# Mutations in an antibody Fv modelled against HicB

The surface covered by the starting antibody Fv on its target, the bacterial pilus assembly protein HicB, comprised an acidic turn, the adjoining strands, a loop bearing aromatic side chains and part of a helix. All structures and changes in binding were computed, and none was checked by measurement.

Target sequence: MKPEDRYHRFVRWSDEDQCYIGYCPDLYFGGTCHGEQEEATYAELCSIVRDEIAHRLAKGEVLPKPAVRATRDLDFAAA

Starting Fv: VH: QVQLQQSDAELVKPGASVKISCKASGYEFRMNWDHWAKQKPEQGLEWIGYINSDKGKAKYNEKFKGKATLTADKSSSTAYMQLNSLTSEDSAVYFCKREQGDHWGQGTTLTVSS VL: DIQMTQSPASLSVSVGETVTITCRASENIDDELAWYQQKQGKSPQLLVYAASKLVDGVPSRFSGSGSGTQYSLKINSLQSEDFGSYYCQHYLSSPETFGGGTRLEIK

The predicted pose of the binder on its target:
Amino acid sequence: MKPEDRYHRFVRWSDEDQCYIGYCPDLYFGGTCHGEQEEATYAELCSIVRDEIAHRLAKGEVLPKPAVRATRDLDFAAA
Amino acid sequence: QVQLQQSDAELVKPGASVKISCKASGYEFRMNWDHWAKQKPEQGLEWIGYINSDKGKAKYNEKFKGKATLTADKSSSTAYMQLNSLTSEDSAVYFCKREQGDHWGQGTTLTVSS
Amino acid sequence: DIQMTQSPASLSVSVGETVTITCRASENIDDELAWYQQKQGKSPQLLVYAASKLVDGVPSRFSGSGSGTQYSLKINSLQSEDFGSYYCQHYLSSPETFGGGTRLEIK
Repeated sequence: MKPEDRYHRFVRWSDEDQCYIGYCPDLYFGGTCHGEQEEATYAELCSIVRDEIAHRLAKGEVLPKPAVRATRDLDFAAA
Repeated sequence: QVQLQQSDAELVKPGASVKISCKASGYEFRMNWDHWAKQKPEQGLEWIGYINSDKGKAKYNEKFKGKATLTADKSSSTAYMQLNSLTSEDSAVYFCKREQGDHWGQGTTLTVSS
Repeated sequence: DIQMTQSPASLSVSVGETVTITCRASENIDDELAWYQQKQGKSPQLLVYAASKLVDGVPSRFSGSGSGTQYSLKINSLQSEDFGSYYCQHYLSSPETFGGGTRLEIK
């Protein structure tokens, strides 16, 4: 299991921005990336998260304990 | 490690325009959404709007439409806010903030005096 | 537009006391709520986001709670460096309104 596998990541459509926006709440406040295609946006989000983890580990930082795990009870807002 | 550097304080006359810059630097920079806020002395923060640097599209608080114009230059990692038709009510500290992380610029003080 | 009503507007308290600051949103904001601390003459600094997630490096005496339209920031065992202004903000949808602020002063 890779370090990033424990951090919940998701992509959500934004009517305001007319695009998909990628999020990783355990690591970032707010949106991290965007795109016109859901799957491509998720791939970019995963790349950003991997790079963040690599950067923190290279600096000797302790990774945050994941508070949002991949579970069925995650509270995604209804539309 | 990401740092936002805003342009220096401005002293200007009523009716003038000013353009405030916000330059980002750091080990890895993705400038997707740059937000701006206004704070008058001993008053709260007011959200002005954001710009998406990739799309060049801005969204504004209705109160600031016509007053503020947000632009960005992705190649220089710099966002800009232009304030037009300045009055004493525009005297404030203006902050930029990057959405991805909590990185605020140091603030730019604008003084509009006759 | 979502209105954020923050209370109290000011507090005068002593070191060691416990403080609670509240924000009420005019509609459900689904935990998209942040808390900032601002020292005089400085930029705001994020303490809490997603209603309850404490930013790395922020002392554990700070905690956020709430859901829906009602949210709180609690400071246990107040320290001298905690004096300043506090703001809530809803975010991730426009307009990203701030609360009116709470000035926390030493008694």

Residues are numbered sequentially along each chain, not by an antibody convention. Each mutant was made from, and compared with, the best design up to that point, called the reference.

## Heavy-chain E28R + M31L

Glu28 and Met31, in CDR-H1, had no persistent contact with the target. This mutant was expected to bind more strongly than the starting design and became the reference. Arg28 formed a salt bridge with target Glu52 and lay against His55, while Leu31 grazed target Thr32. Reversing the charge beside an acidic helix plausibly helped, although heavy-chain Arg30 lost its salt bridge to target Glu44 and neither mutation was tested alone.

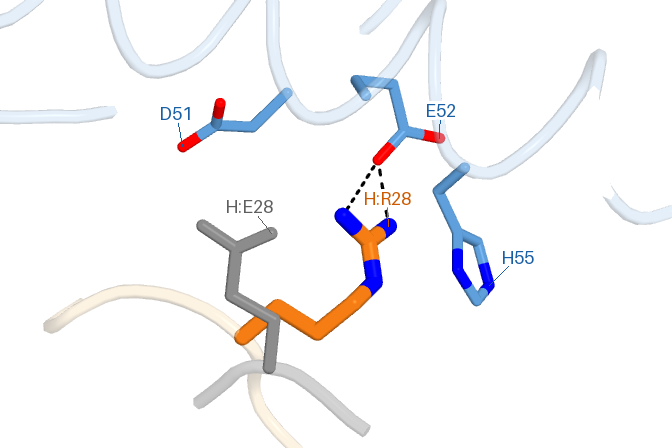
Heavy-chain E28R near target Asp51, Glu52 and His55, with the old side chain gray, the new one orange and target residues blue. Dashes in these pictures mark polar contacts in a single prediction; a bond that most other predictions lack is treated as absent in the text.

## Heavy-chain Y50F + K97H + light-chain Y49R

Heavy-chain Tyr50 hydrogen-bonded to target Glu16 and Asp17, and Lys97 brushed target Phe29. Light-chain Tyr49 bonded to the backbone of target Pro25 and rested against Tyr28 and Phe29. The combination was a large predicted downgrade to binding, and no reliable complex emerged. Removing a hydroxyl from the acidic turn and placing a charge against aromatic rings could both have been costly.

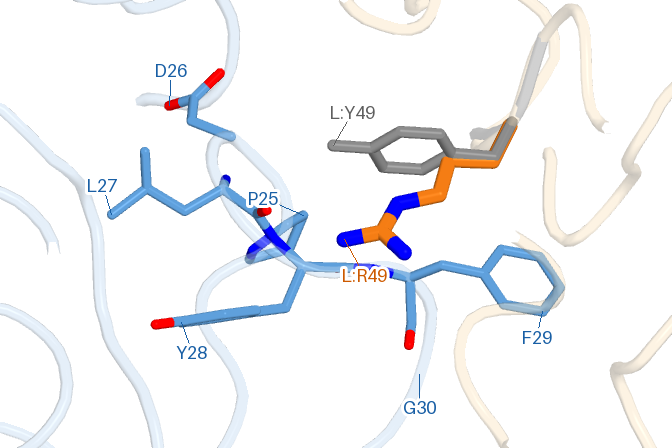
Light-chain Y49R beside target Pro25 to Gly30, with the mutant laid onto the reference pose.

## Heavy-chain Y50G + light-chain S93T + S94K

Heavy-chain Tyr50 engaged target Glu16 and Asp17; light-chain Ser94 hydrogen-bonded to Glu16, which Ser93 only skimmed. The mutant was classed as strongly affinity-reducing in the predictions, and its placement was uncertain. Glycine removed both ring and hydroxyl, and lysine, despite its complementary charge, may have been too long to replace serine.

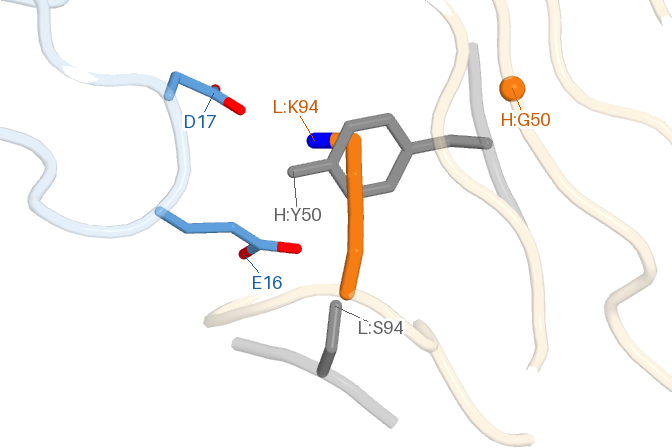
Light-chain S94K and heavy-chain Y50G with target Glu16 and Asp17.

## Light-chain Q89N + L92Y

In CDR-L3, Gln89 lightly touched target Phe29 and Leu92 lay against target Tyr23. The pair likely made no difference to predicted binding, and the reference was retained. Neither new residue held a contact, suggesting that the old contacts were peripheral.

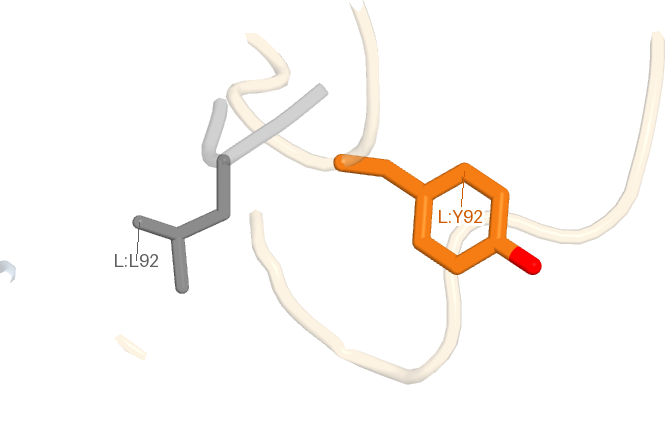
Light-chain L92Y, with the old binder laid onto the new pose and no target residue close enough to draw.

## Heavy-chain W33R + K55R + light-chain Y49H

Heavy-chain Trp33 hydrogen-bonded to target Asp17 and covered Ile21, Gly31 and His34. Heavy-chain Lys55 bonded to the backbone of target Asp17 and Gln18, and light-chain Tyr49 met the aromatic loop. The mutations left modelled binding about as it was and were not adopted.

Arg33 and Arg55 formed salt bridges with target Asp17 and Glu36, respectively, and His49 kept target Pro25 and Phe29 but not Tyr28. Loss of the tryptophan's packing and of the helix contacts of heavy-chain Arg28 may have offset the new charge pairs.

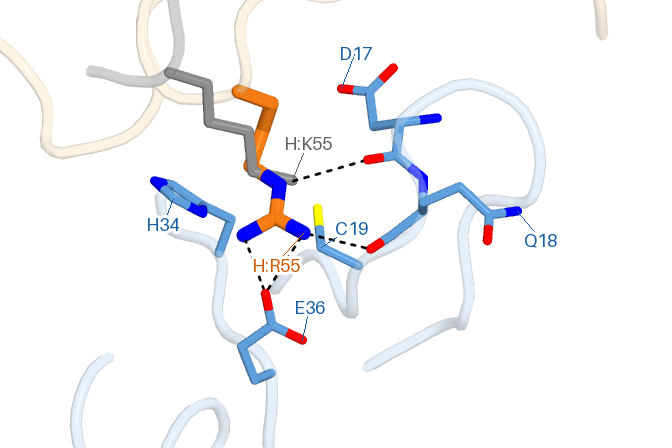
Heavy-chain K55R with target Asp17, Gln18, Cys19, His34 and Glu36.

## Heavy-chain K55W + light-chain S93H

Besides its backbone hydrogen bonds, heavy-chain Lys55 lay along target Cys19 and His34; light-chain Ser93 was at the fringe of target Glu16. Relative to the reference, the pair did not appreciably alter the predicted association and was set aside. Trp55 kept the packing without the hydrogen bonds, and His93 remained marginal. The larger ring surface perhaps compensated for the lost bonds.

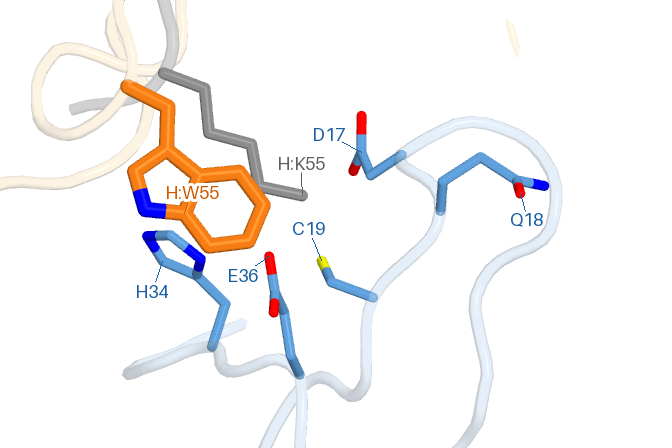
Heavy-chain K55W with target Asp17, Gln18, Cys19, His34 and Glu36.

## Heavy-chain R28G + light-chain Y91R

Heavy-chain Arg28 contacted target Glu52 and His55, and light-chain Tyr91 leaned on target Phe29. Binding was expected to be far weaker than the reference's, with no dependable pose. The Arg28 contacts had already disappeared in one mutant at no net cost, so suspicion fell on the charge introduced beside Phe29, although glycine might also have loosened CDR-H1.

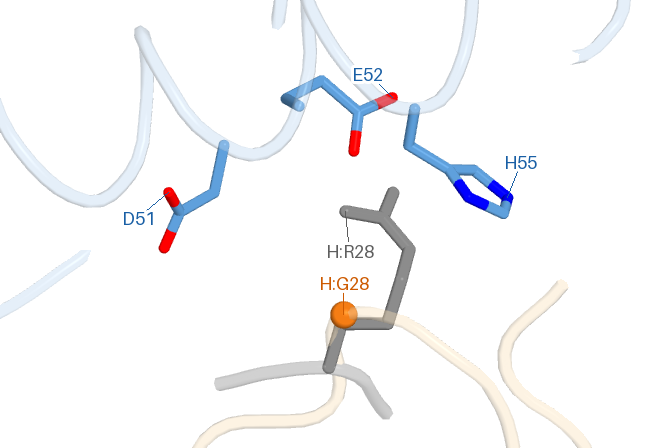
Heavy-chain R28G near target Asp51, Glu52 and His55.

## Heavy-chain R28T + W33R + K55R

Arg28 reached the target helix, Trp33 spanned target Asp17 and the neighbouring strands, and Lys55 bound the backbone of the turn. The set was computed to be neutral for binding and was not kept. Both new arginines again found their acidic partners, while Thr28 made no lasting contact. Light-chain Asp56 lost its salt bridge to target Arg56, and light-chain Ser94 a hydrogen bond to target Glu16, possibly cancelling the gains.

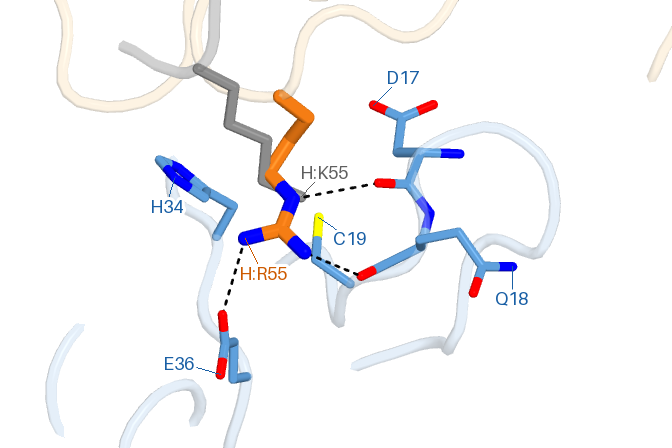
Heavy-chain K55R with target Asp17, Gln18, Cys19, His34 and Glu36.

## Heavy-chain D54N + light-chain S93L

Heavy-chain Asp54 hydrogen-bonded to target His34, and light-chain Ser93 made slight contact with target Glu16. The prediction marked this pair as affinity-reducing, so the reference stood. Asn54 stayed against His34 without the bond, and Leu93 had no stable partner. A carboxylate may suit histidine better than an amide does, but other mutants lost this bond without a net penalty, so the explanation was incomplete.

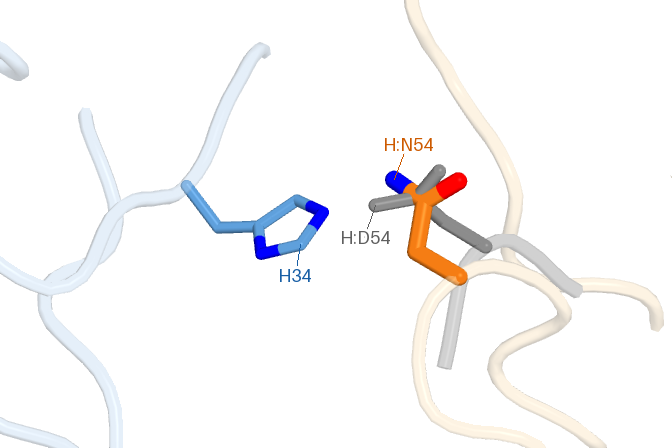
Heavy-chain D54N with target His34.

## Heavy-chain R28T + W33Q

Arg28 paired with target Glu52, while Trp33 contacted target Asp17, Ile21, Gly31 and His34. The pair was likely a major setback for predicted binding, and the complex could not be modelled with confidence. Because Thr28 had been tolerated in another combination, Gln33 was the likelier cause: it offered neither tryptophan's broad surface nor arginine's charge.

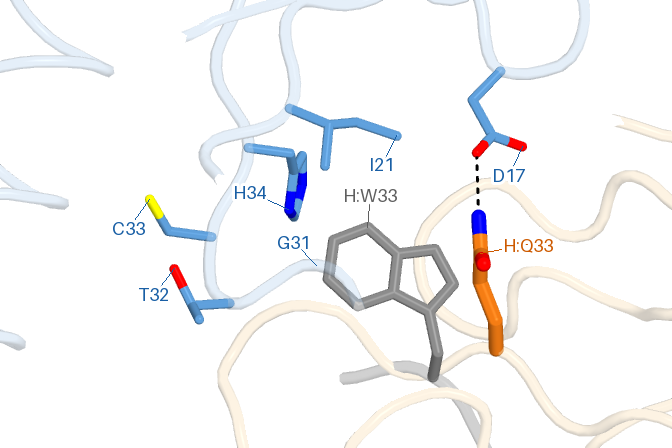
Heavy-chain W33Q with target Asp17, Ile21 and Gly31 to His34.

## Heavy-chain N52Y + light-chain Y49M

Heavy-chain Asn52 just reached target His34, and light-chain Tyr49 contacted target Pro25, Tyr28 and Phe29. The mutations greatly weakened modelled binding and left no trustworthy pose. Tyr52 may have crowded the interface, and Met49 lacked the ring and hydrogen-bond donor shared by tyrosine and histidine.

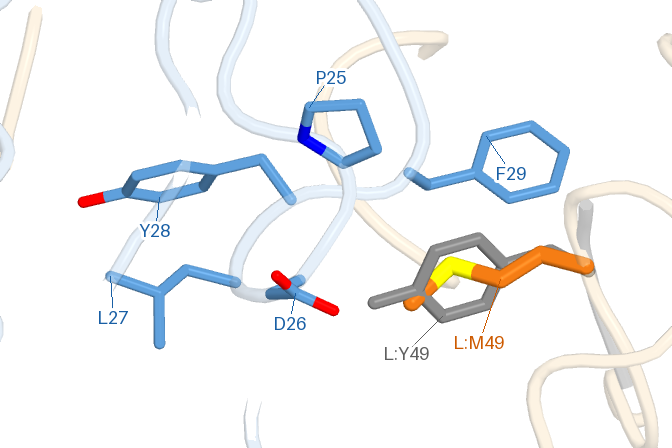
Light-chain Y49M beside target Pro25 to Phe29.

## Heavy-chain W33R + K55R

Trp33 and Lys55 both hydrogen-bonded to target Asp17 and touched His34. Relative to the reference, the pair strengthened the predicted association, and this mutant took its place. Arg33 formed a salt bridge with target Asp17; Arg55 retained the lysine's contacts and added a salt bridge to target Glu36. Heavy-chain Arg30 settled against target Cys33 and Glu44 as Arg28 left the helix.

Charge complementarity probably outweighed the lost aromatic packing. The same pair had given no gain alongside light-chain Y49H or heavy-chain R28T, so each addition apparently carried a cost in this background.

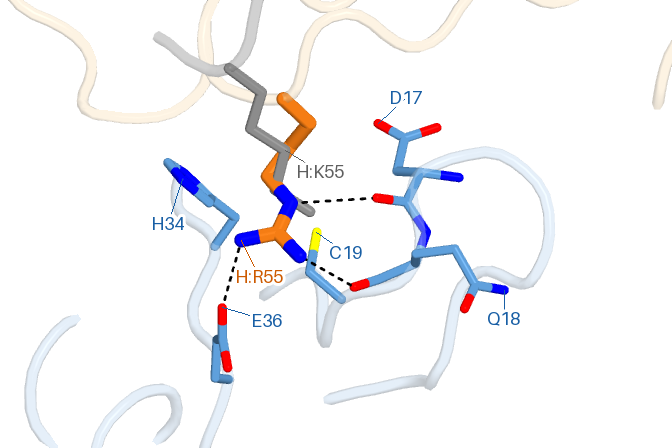
Heavy-chain K55R with target Asp17, Gln18, Cys19, His34 and Glu36.

## Heavy-chain Y50W + light-chain A34L

Heavy-chain Tyr50 hydrogen-bonded to target Asp17, and light-chain Ala34 sat against target Phe29. Much weaker binding than the reference's was expected, and no convincing complex was obtained. Both replacements added bulk where the fit may already have been close, and tryptophan also lacked the hydroxyl.

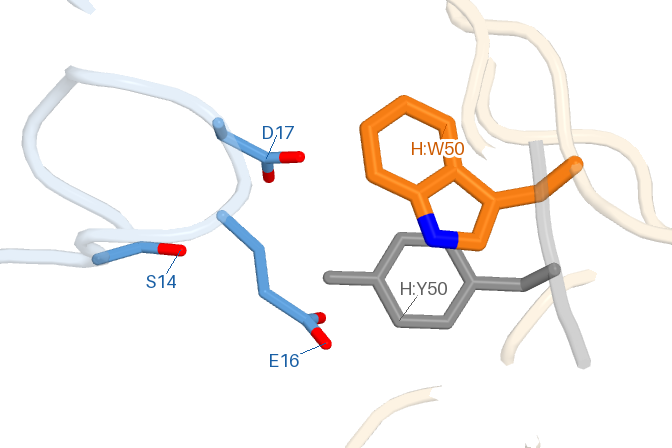
Heavy-chain Y50W with target Ser14, Glu16 and Asp17.

## Heavy-chain K57V + light-chain E96R

Heavy-chain Lys57 lay against target Asp17 and Gln18, whereas light-chain Glu96 had no regular partner. The pair was a predicted upgrade to binding and was carried forward. Val57 kept contact with Asp17, and both light-chain Arg96 and heavy-chain Arg33 formed salt bridges with target Glu16, while heavy-chain Lys59 lost its own. Replacing an acid with a base near the acidic turn was a plausible source of the gain, though it was not isolated.

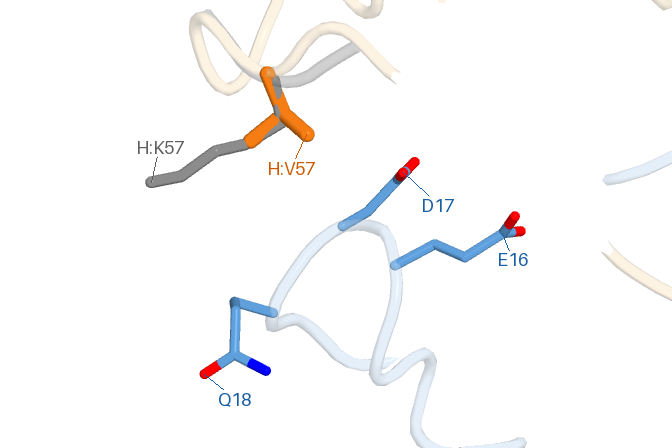
Heavy-chain K57V with target Glu16, Asp17 and Gln18.

## Heavy-chain R30L + V57Y

Arg30 formed a salt bridge with target Glu44 and lay across Cys33 and Ile48; Val57 touched target Asp17. The mutant was annotated as affinity-reducing in the predictions and was dropped. Leu30 preserved the contacts with Cys33 and Ile48 but lost Glu44, which Tyr57's added contact with target Gln18 apparently could not make up for.

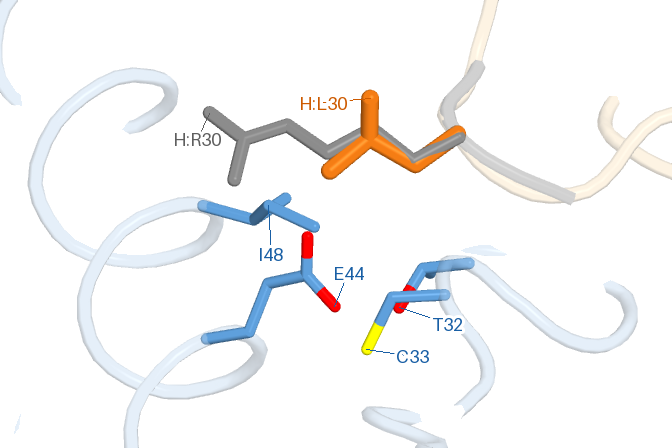
Heavy-chain R30L with target Thr32, Cys33, Glu44 and Ile48.

## Heavy-chain R28T + light-chain Y49H + A50V

Heavy-chain Arg28 by now had no sustained target contact. Light-chain Tyr49 bonded to the backbone of target Pro25 and Tyr28 and adjoined Phe29, and Ala50 grazed target Arg69. The set was likely an improvement in predicted binding and became the reference.

Thr28 remained free, His49 kept target Pro25 and Phe29, and Val50 brushed target Pro25 and Val68. Heavy-chain Gln100 took up contact with target Tyr28 and Thr32. Since R28T and Y49H had not helped earlier, Val50 or the changed background may have mattered; the contacts did not settle the question.

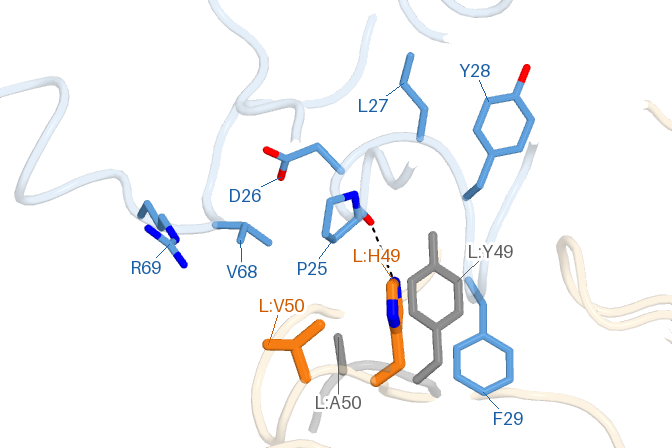
Light-chain Y49H + A50V with target Pro25 to Phe29, Val68 and Arg69.

## Heavy-chain R30N + E99S + G101V

Arg30 paired with target Glu44. In CDR-H3, Glu99 lay over target Gly30 and Gly31, bonding to the latter's backbone, and Gly101 made a main-chain hydrogen bond with target Phe29. These mutations sharply weakened computed binding and were not retained. Asn30 exchanged the salt bridge for hydrogen bonds and lost target Ile48, while Ser99 and Val101 only skimmed the loop. Serine was probably too short, and valine too bulky for a close backbone approach.

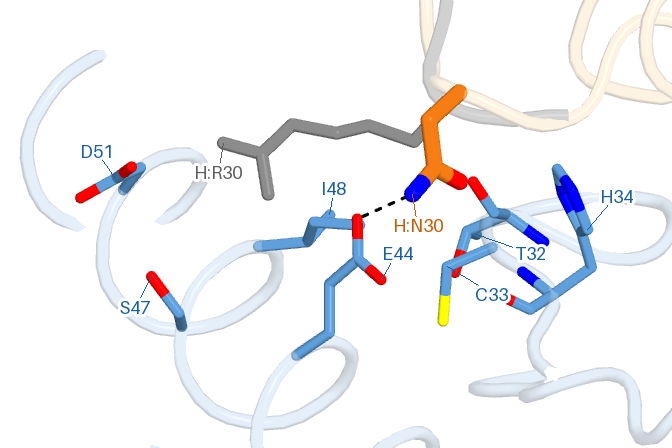
Heavy-chain R30N with target Thr32, Cys33, His34, Glu44, Ser47, Ile48 and Asp51.

## Final design and the preferences of the target

The best design overall carried heavy-chain E28T + M31L + W33R + K55R + K57V and light-chain Y49H + A50V + E96R. It was predicted to bind far better than the starting Fv, with a confidently modelled interface.

Final Fv: VH: QVQLQQSDAELVKPGASVKISCKASGYTFRLNRDHWAKQKPEQGLEWIGYINSDRGVAKYNEKFKGKATLTADKSSSTAYMQLNSLTSEDSAVYFCKREQGDHWGQGTTLTVSS VL: DIQMTQSPASLSVSVGETVTITCRASENIDDELAWYQQKQGKSPQLLVHVASKLVDGVPSRFSGSGSGTQYSLKINSLQSEDFGSYYCQHYLSSPRTFGGGTRLEIK

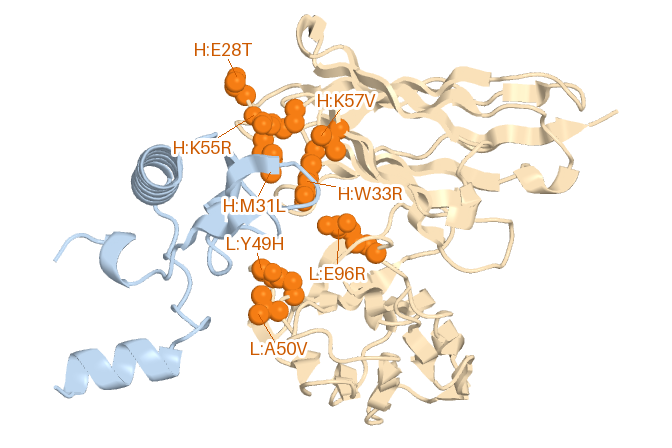
The final complex, with the target pale blue, the binder pale orange and side chains that differ from the start as orange spheres.

The predictions favored arginines facing the target's acids: heavy-chain Arg33 and light-chain Arg96 at the Glu16 and Asp17 turn, heavy-chain Arg55 at Glu36, and heavy-chain Arg30 at Glu44. Heavy-chain Tyr50 and light-chain Ser94 added hydrogen bonds to the turn, heavy-chain Asp54 bonded to target His34, and heavy-chain Leu31 supplied nonpolar packing on the strands.

Around target Phe29, they favored a close, largely nonpolar enclosure: small light-chain Ala34, light-chain Leu46 and Tyr91, and a hydrogen-bonding ring at light-chain position 49. Heavy-chain Glu99 and Gly101 held the backbone of that loop.

The changes to avoid, all inferred from combined mutations, were replacing heavy-chain Tyr50, removing the charge of heavy-chain Arg30, placing glutamine at heavy-chain position 33, and introducing arginine or extra bulk against target Phe29.